A tryptophan on a β-strand, beside a run of small residues and a flanking helix, marked the binding site on the target, a YCII-related domain-containing protein from Streptosporangiaceae. The binder was a nanobody, numbered sequentially rather than by an antibody scheme. All structures and outcomes described here were predicted computationally, not measured.

Target sequence: MRYLVSVIDDKSNPGSTDRQPAISAFNERLIAEGYWVFAGGLADTDAATVIDNRGEQAVFSDGPFVESKEYLAGVWVWEAPDLDVALKLAAEASKVCDRKIEVRPFQ

Starting nanobody: QVQLQESGGGLVQPGGSLRLSCAASGFAPYLQSVGWFRQAPGKEREFVAASSWSGGTTNYADSVKGRFTISTDNAKNTVYLQMNSLNSGDTAVYYCAADLGFFGDLSDEDNYNYWGQGTQVTVSS

Structure prediction before any mutation:
Amino acid sequence: MRYLVSVIDDKSNPGSTDRQPAISAFNERLIAEGYWVFAGGLADTDAATVIDNRGEQAVFSDGPFVESKEYLAGVWVWEAPDLDVALKLAAEASKVCDRKIEVRPFQ
Amino acid sequence: QVQLQESGGGLVQPGGSLRLSCAASGFAPYLQSVGWFRQAPGKEREFVAASSWSGGTTNYADSVKGRFTISTDNAKNTVYLQMNSLNSGDTAVYYCAADLGFFGDLSDEDNYNYWGQGTQVTVSS
Repeated sequence: MRYLVSVIDDKSNPGSTDRQPAISAFNERLIAEGYWVFAGGLADTDAATVIDNRGEQAVFSDGPFVESKEYLAGVWVWEAPDLDVALKLAAEASKVCDRKIEVRPFQ
Repeated sequence: QVQLQESGGGLVQPGGSLRLSCAASGFAPYLQSVGWFRQAPGKEREFVAASSWSGGTTNYADSVKGRFTISTDNAKNTVYLQMNSLNSGDTAVYYCAADLGFFGDLSDEDNYNYWGQGTQVTVSS
């Protein structure tokens, strides 16, 4: 089963900036154990664009779709046998990243 | 593990061009960030250019903006630095750096776990 694993940062309580070596070691484990499908860091929320073309004309708006102190800093996609395994890995990922993690199964 | 090997350094006249290459192996297909740093004799290593592997984010030192271009080739697991309009201030050993992490300041050398051995670039008349 595949899981979207989101790394959440907080403008009022940001995660540590020295976590790259630990994140890199964690990614090596994910690759070696066959969990890693994708990983990517996200640009800042001010680089986001919202497009709404459900009406007669498209509306393009700058910024994130919702104003929040919390935002996605990066994402993984994991292949894991079940949610219990994904959640154990996510608990480790939260410490590794010094940030909140959301695990959300794909349908 | 990721292994990096730079190539393409050499001697060039002022105003000339060079293209540096950095071949990645091992866990290379999983790299998220790449960068170039340089160290002139008697100086601290300094940031030159960095990119997310996707190419969506690029960052350049002020001293090289408009003259240098970083790029990646996913099929070859290779990072390039195109260096144009070279001057004597560009003389240095150039290092390729990369990481499997996917956020942090791309210009901070402490955010890169993997480093090449370096390639010498010399600009002289």

Each candidate carried mutations in the working design, the best nanobody up to that point.

## Candidate 1

Aspartate was put in place of CDR3 Asn111, which rested against target Gln20. For this mutation, predicted binding was higher, and it was carried forward. Asp111 kept that contact, while binder Gln1 and Gly101 gained backbone hydrogen bonds to target Glu28 and Gln20, respectively, suggesting an indirect benefit.

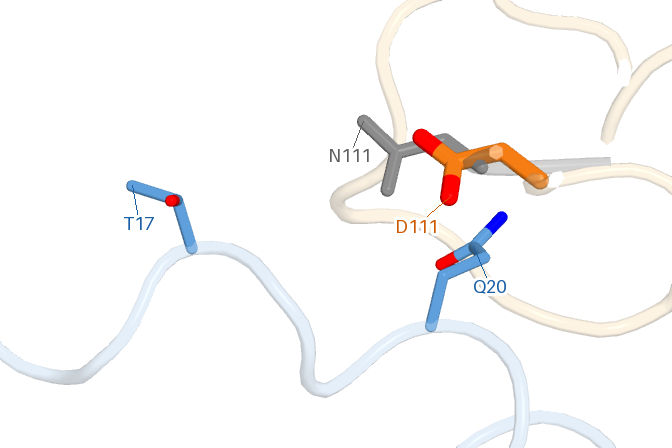
Aspartate (orange) in place of Asn111 (gray), with target Thr17 and Gln20 (blue). Only one of the repeated predictions is pictured each time, with dashes for its possible hydrogen bonds; the text counts only contacts that most of the models share.

## Candidate 2

Isoleucine took the place of CDR3 Phe102, which covered target strand residues Val7, Ala39, Gly40, Gly41, Gly74 and Trp76. With isoleucine, the modelled grip was far worse. Most of these contacts survived, but both newly gained hydrogen bonds disappeared. A flat ring probably suited this glycine-rich surface better than a branched chain.

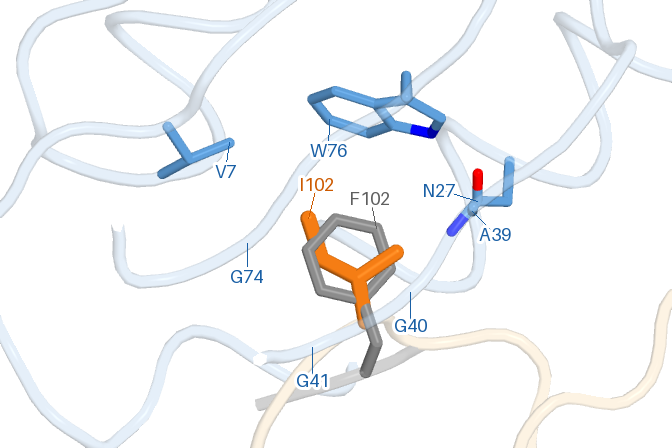
Isoleucine in place of Phe102, with target Val7, Gly40 and Trp76.

## Candidate 3

Tyrosine was evaluated in place of Phe102, on the same strand surface. This nanobody was predicted to bind far more weakly than the working design. It could not be placed reliably, perhaps because the added hydroxyl lacked room or a polar partner.

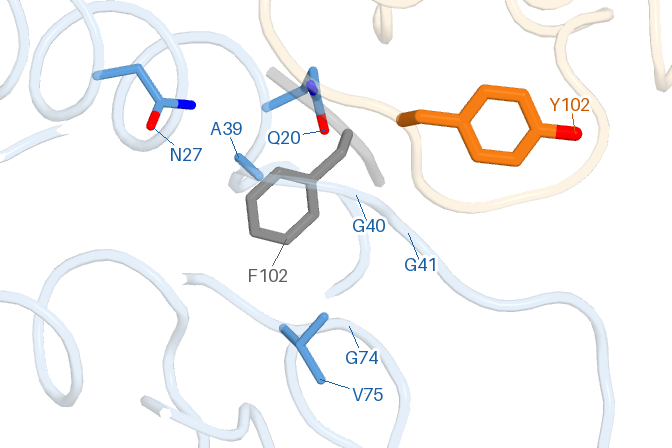
Tyrosine in place of Phe102, with target Ala39, Gly40 and Gly74.

## Candidate 4

Isoleucine was put in place of CDR3 Leu100, which touched target helix residues Ser24, Glu28 and Ile31 and bonded to Asn27 through its backbone. For this isomer, computed binding was lower. Ile100 kept the bond but packed against Asn27 instead of Ile31, suggesting that earlier branching shortened its reach.

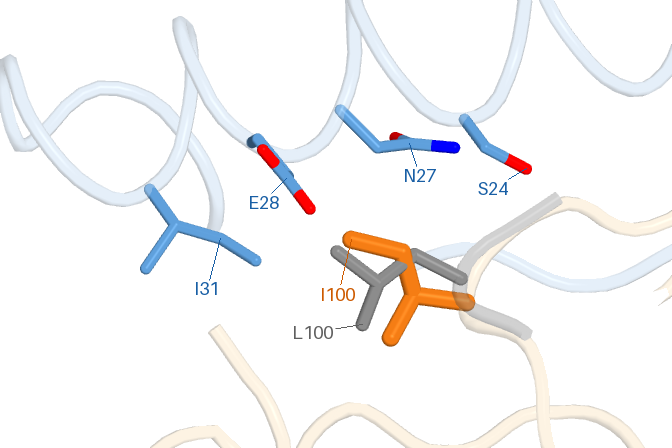
Isoleucine in place of Leu100, with target Asn27, Glu28 and Ile31.

## Candidate 5

Lysine took the place of Asp99, and leucine that of Gly104. Both original CDR3 residues hydrogen-bonded to target Gln20, and Asp99 also to Ser24. With the pair, the predicted grip was worse. Both replacements only grazed the target. The lost bonds may have mattered, although neither mutation was tested alone.

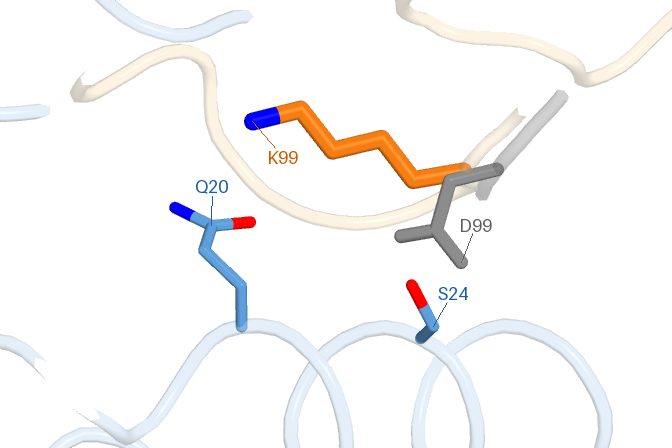
Lysine in place of Asp99, with target Gln20 and Ser24.

## Candidate 6

Histidine was evaluated in place of Asp111, which lay against target Gln20. The nanobody was expected to bind more weakly than the working design. His111 added a hydrogen bond to Gln20, so its own contacts did not explain the decline; elsewhere, binder Leu100 lost target Ile31.

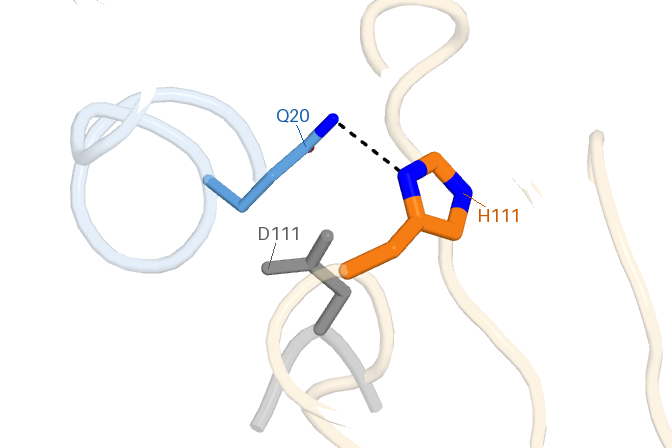
Histidine in place of Asp111, with target Gln20.

## Candidate 7

Threonine was put in place of CDR1 Ser33, which scarcely reached target Gln20, and proline in place of Leu100, which lay along the target helix. For this pair, predicted binding was much lower. No reliable complex emerged. Proline's rigidity and missing amide hydrogen may have disrupted the loop, but the two effects were not separated.

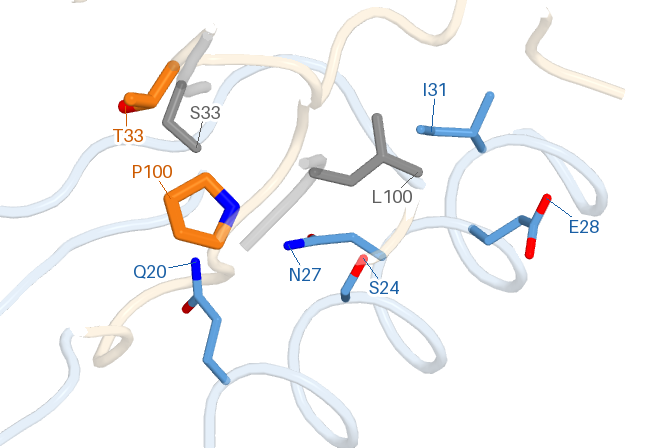
Proline in place of Leu100 and threonine in place of Ser33, overlaid on the earlier pose, with target Gln20 and Asn27.

## Candidate 8

Leucine took the place of CDR3 Phe103, which contacted target Val7, Ile23, Ala73, Gly74 and Arg99. With leucine, the modelled grip was better, and this became the working design. Leu103 retained a backbone bond to target Gln20 and nestled against Ile23, Ala73, Cys97 and Arg99. A smaller hydrophobic side chain may have fitted this recess more easily.

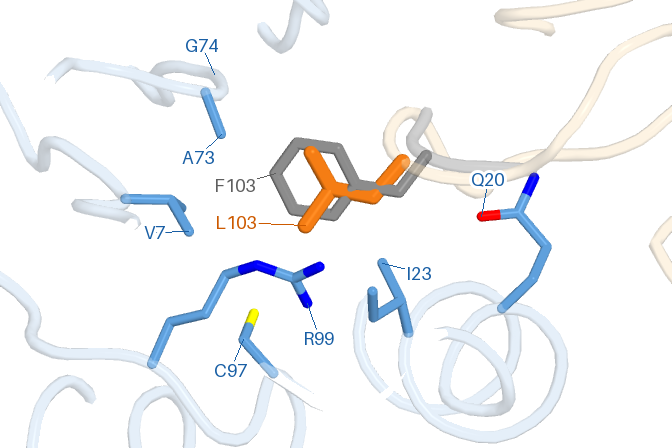
Leucine in place of Phe103, with target Ile23, Ala73, Cys97 and Arg99.

## Candidate 9

Tryptophan was evaluated in place of CDR1 Tyr30, which touched target Ile31 and Trp36, together with phenylalanine in place of Asp99, the partner of target Gln20 and Ser24. This nanobody was predicted to bind far more weakly than the working design. Trp30 kept both contacts, whereas Phe99 made neither hydrogen bond, a plausible but unisolated cause.

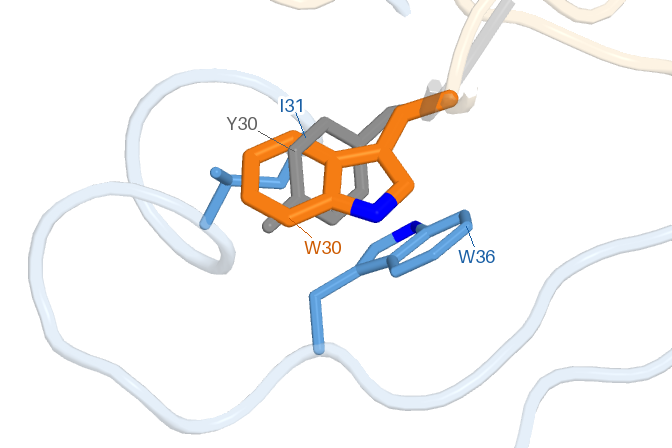
Tryptophan in place of Tyr30, with target Ile31 and Trp36.

## Candidate 10

Phenylalanine was put in place of Tyr30, beside target Ile31 and Trp36. For this mutation, computed binding was much lower. The nanobody's position became uncertain. Only a hydroxyl had been removed, suggesting that ring polarity mattered, although no tyrosine hydrogen bond to the target accounted for this.

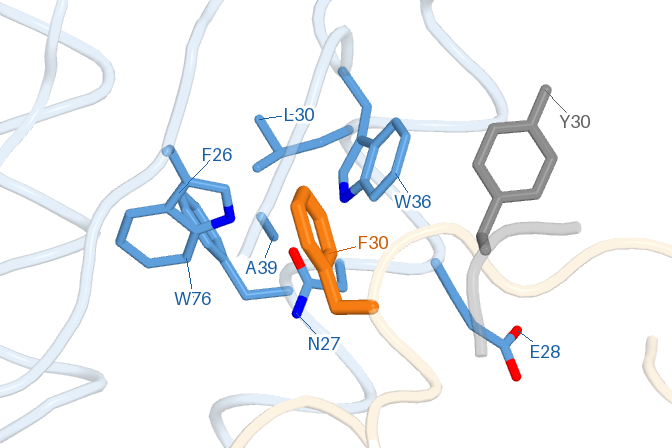
Phenylalanine in place of Tyr30, overlaid on the earlier pose, with target Asn27 and Trp36.

## Candidate 11

Histidine took the place of Tyr30, against target Ile31 and Trp36, and threonine that of CDR3 Asn113, which hydrogen-bonded to target Ser24. With both, the predicted grip was better, and the pair was carried forward. The contacts were unchanged, leaving the gain unexplained and attributable to neither mutation individually.

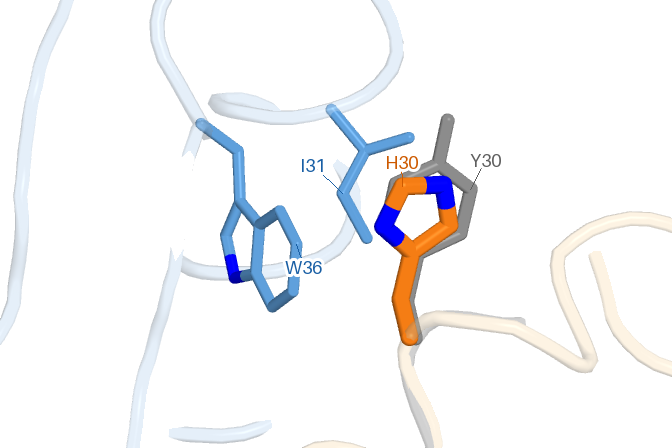
Histidine in place of Tyr30, with target Ile31 and Trp36.

## Candidate 12

Asparagine was evaluated in place of CDR3 Asp110, which only brushed target Pro21. The nanobody was expected to bind about as strongly as the working design, which was retained. Asn110 remained peripheral, where charge probably mattered little.

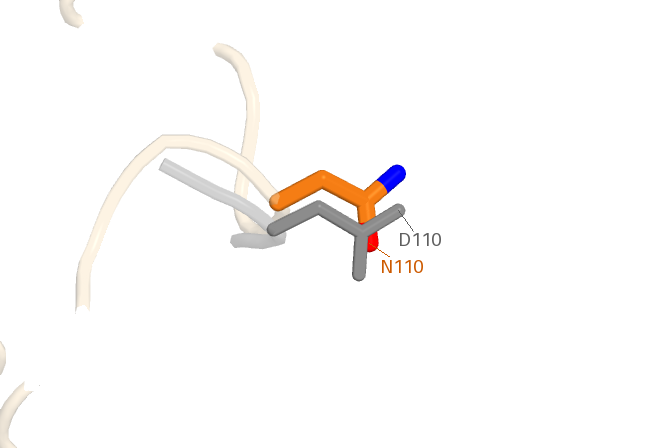
Asparagine in place of Asp110, with no target residue near enough to draw.

## Candidate 13

Alanine was put in place of CDR1 Gln32, which hydrogen-bonded to the backbone of target Ala39, and phenylalanine in place of Leu103, which touched target Ile23, Ala73 and Arg99. For this pair, predicted binding was much lower. No dependable placement was found. Because earlier designs had accommodated Phe103, losing the glutamine bond seemed the likelier problem, though this was not tested separately.

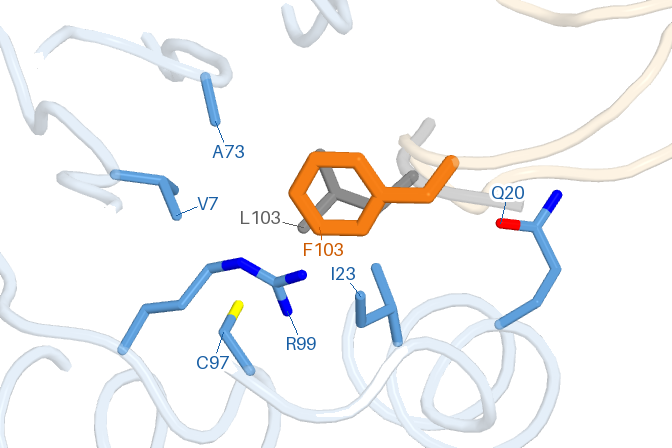
Phenylalanine in place of Leu103, with target Ile23, Ala73 and Arg99.

## Candidate 14

Lysine took the place of CDR3 Tyr114, which hydrogen-bonded to target Glu28. With lysine, the modelled grip was worse. Lys114 formed a salt bridge with Glu28, which perhaps failed to repay the cost of desolvating and ordering a flexible, charged chain.

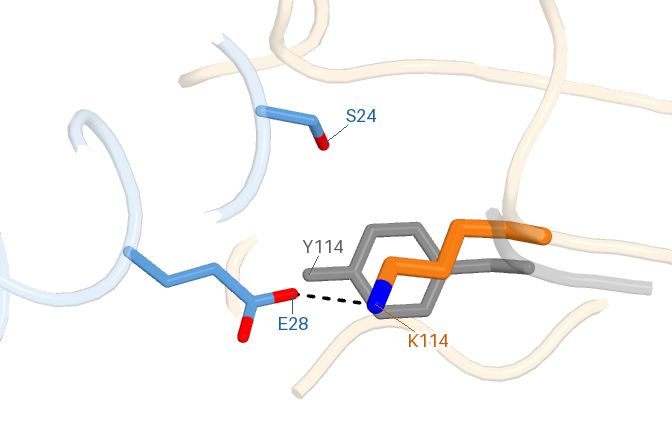
Lysine in place of Tyr114, with target Ser24 and Glu28.

## Candidate 15

Leucine was evaluated in place of CDR3 Gly101, whose backbone bonded to target Gln20. This nanobody was predicted to bind far more weakly than the working design. Its bound arrangement was unresolved. The loop probably needed glycine's small size or backbone freedom here.

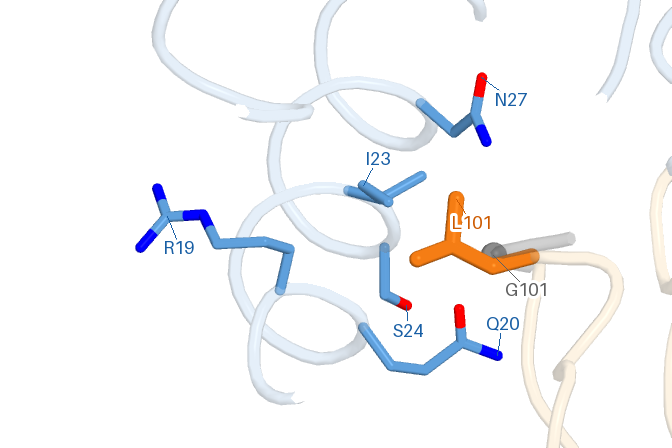
Leucine in place of Gly101, overlaid on the earlier pose, with target Gln20, Ile23 and Ser24.

## Candidate 16

Valine was put in place of Asp99, which bonded to target Gln20 and Ser24, and methionine in place of Tyr114, which bonded to target Glu28. For this pair, computed binding was much lower. All three hydrogen bonds vanished, as did the one between binder Thr113 and target Ser24. Together, the nonpolar replacements probably left the polar helix face poorly matched.

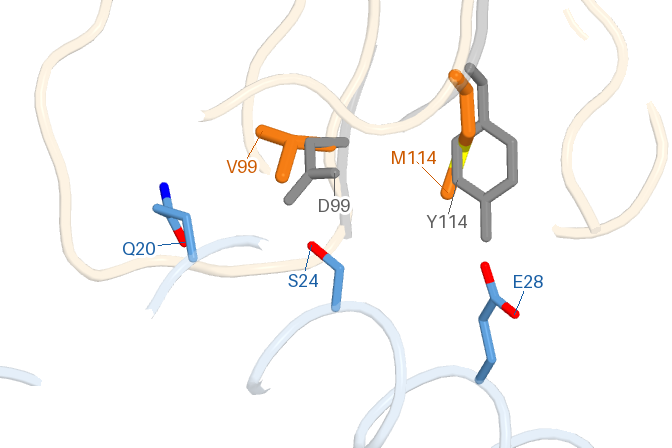
Valine in place of Asp99 and methionine in place of Tyr114, with target Gln20, Ser24 and Glu28.

## Candidate 17

Valine again took the place of Asp99 at the target helix, now with leucine in place of Phe102 on the target strands. With both, the predicted grip was far worse. Val99 made no hydrogen bonds to the target, and Leu102 lost target Val7 while gaining Ile23. Either the missing carboxylate or the missing ring could have contributed.

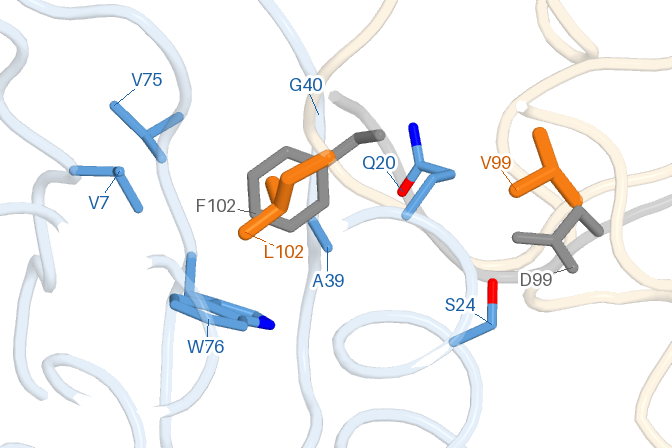
Leucine in place of Phe102 and valine in place of Asp99, with target Val7, Gln20 and Trp76.

## Candidate 18

Threonine was evaluated in place of Asp99, which bonded to target Gln20 and Ser24, with phenylalanine in place of Leu100, which touched target Ser24, Glu28 and Ile31. The nanobody was expected to bind more weakly than the working design. Thr99 bonded only to Ser24, while Phe100 preserved leucine's contacts. The lost Gln20 bond or the added bulk may have been responsible.

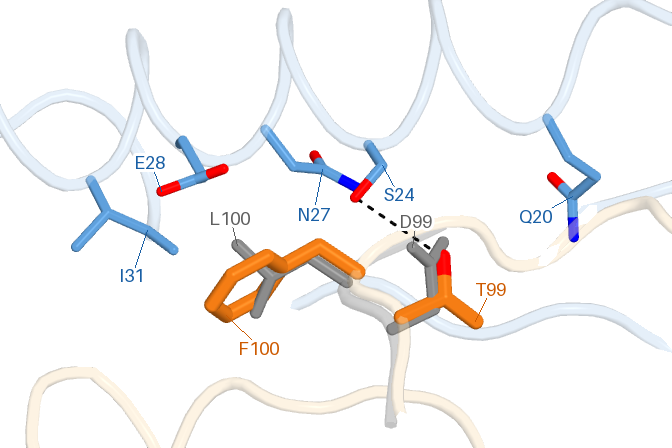
Threonine in place of Asp99 and phenylalanine in place of Leu100, with target Gln20, Ser24 and Ile31.

## Final design

Candidate 11 was the best overall and was predicted to bind far better than the starting nanobody. It carried histidine in place of Tyr30, leucine in place of Phe103, aspartate in place of Asn111 and threonine in place of Asn113.

Final sequence: QVQLQESGGGLVQPGGSLRLSCAASGFAPHLQSVGWFRQAPGKEREFVAASSWSGGTTNYADSVKGRFTISTDNAKNTVYLQMNSLNSGDTAVYYCAADLGFLGDLSDEDDYTYWGQGTQVTVSS

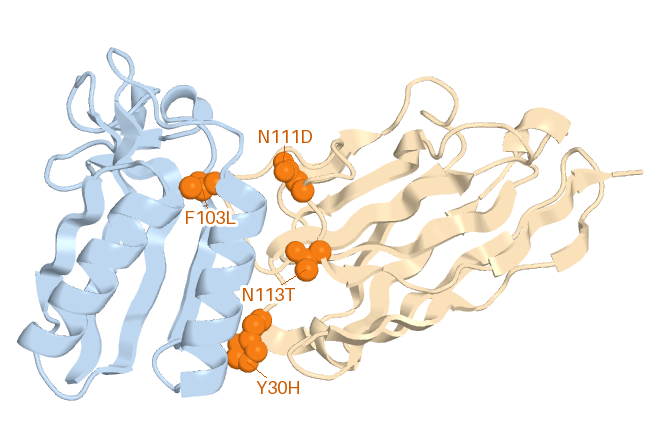
The final complex, with the target pale blue, the binder pale orange and the mutated side chains as orange spheres.

The predictions favored a hydrophobic CDR3 segment of specific shape: Leu100 along the target helix, Gly101 without a side chain, Phe102 on the strands near target Trp76, and leucine rather than phenylalanine at 103. Around it they favored hydrogen-bonding partners: binder Asp99 for target Gln20 and Ser24, binder Thr113 for target Ser24, binder Tyr114 for target Glu28, and binder Gln32 for the target Ala39 backbone. The evidence for binder positions 32, 99 and 113 came only from paired mutations. Aspartate was preferred at binder position 111, and a ring bearing a polar group at 30, against target Ile31 and Trp36.

The predictions argued against isoleucine or tyrosine at binder position 102, isoleucine at 100, bulk at 101, phenylalanine at 30, histidine at 111 and lysine at 114. Every candidate that replaced Asp99 also fared worse, and a new hydrogen bond or salt bridge did not by itself ensure stronger predicted binding.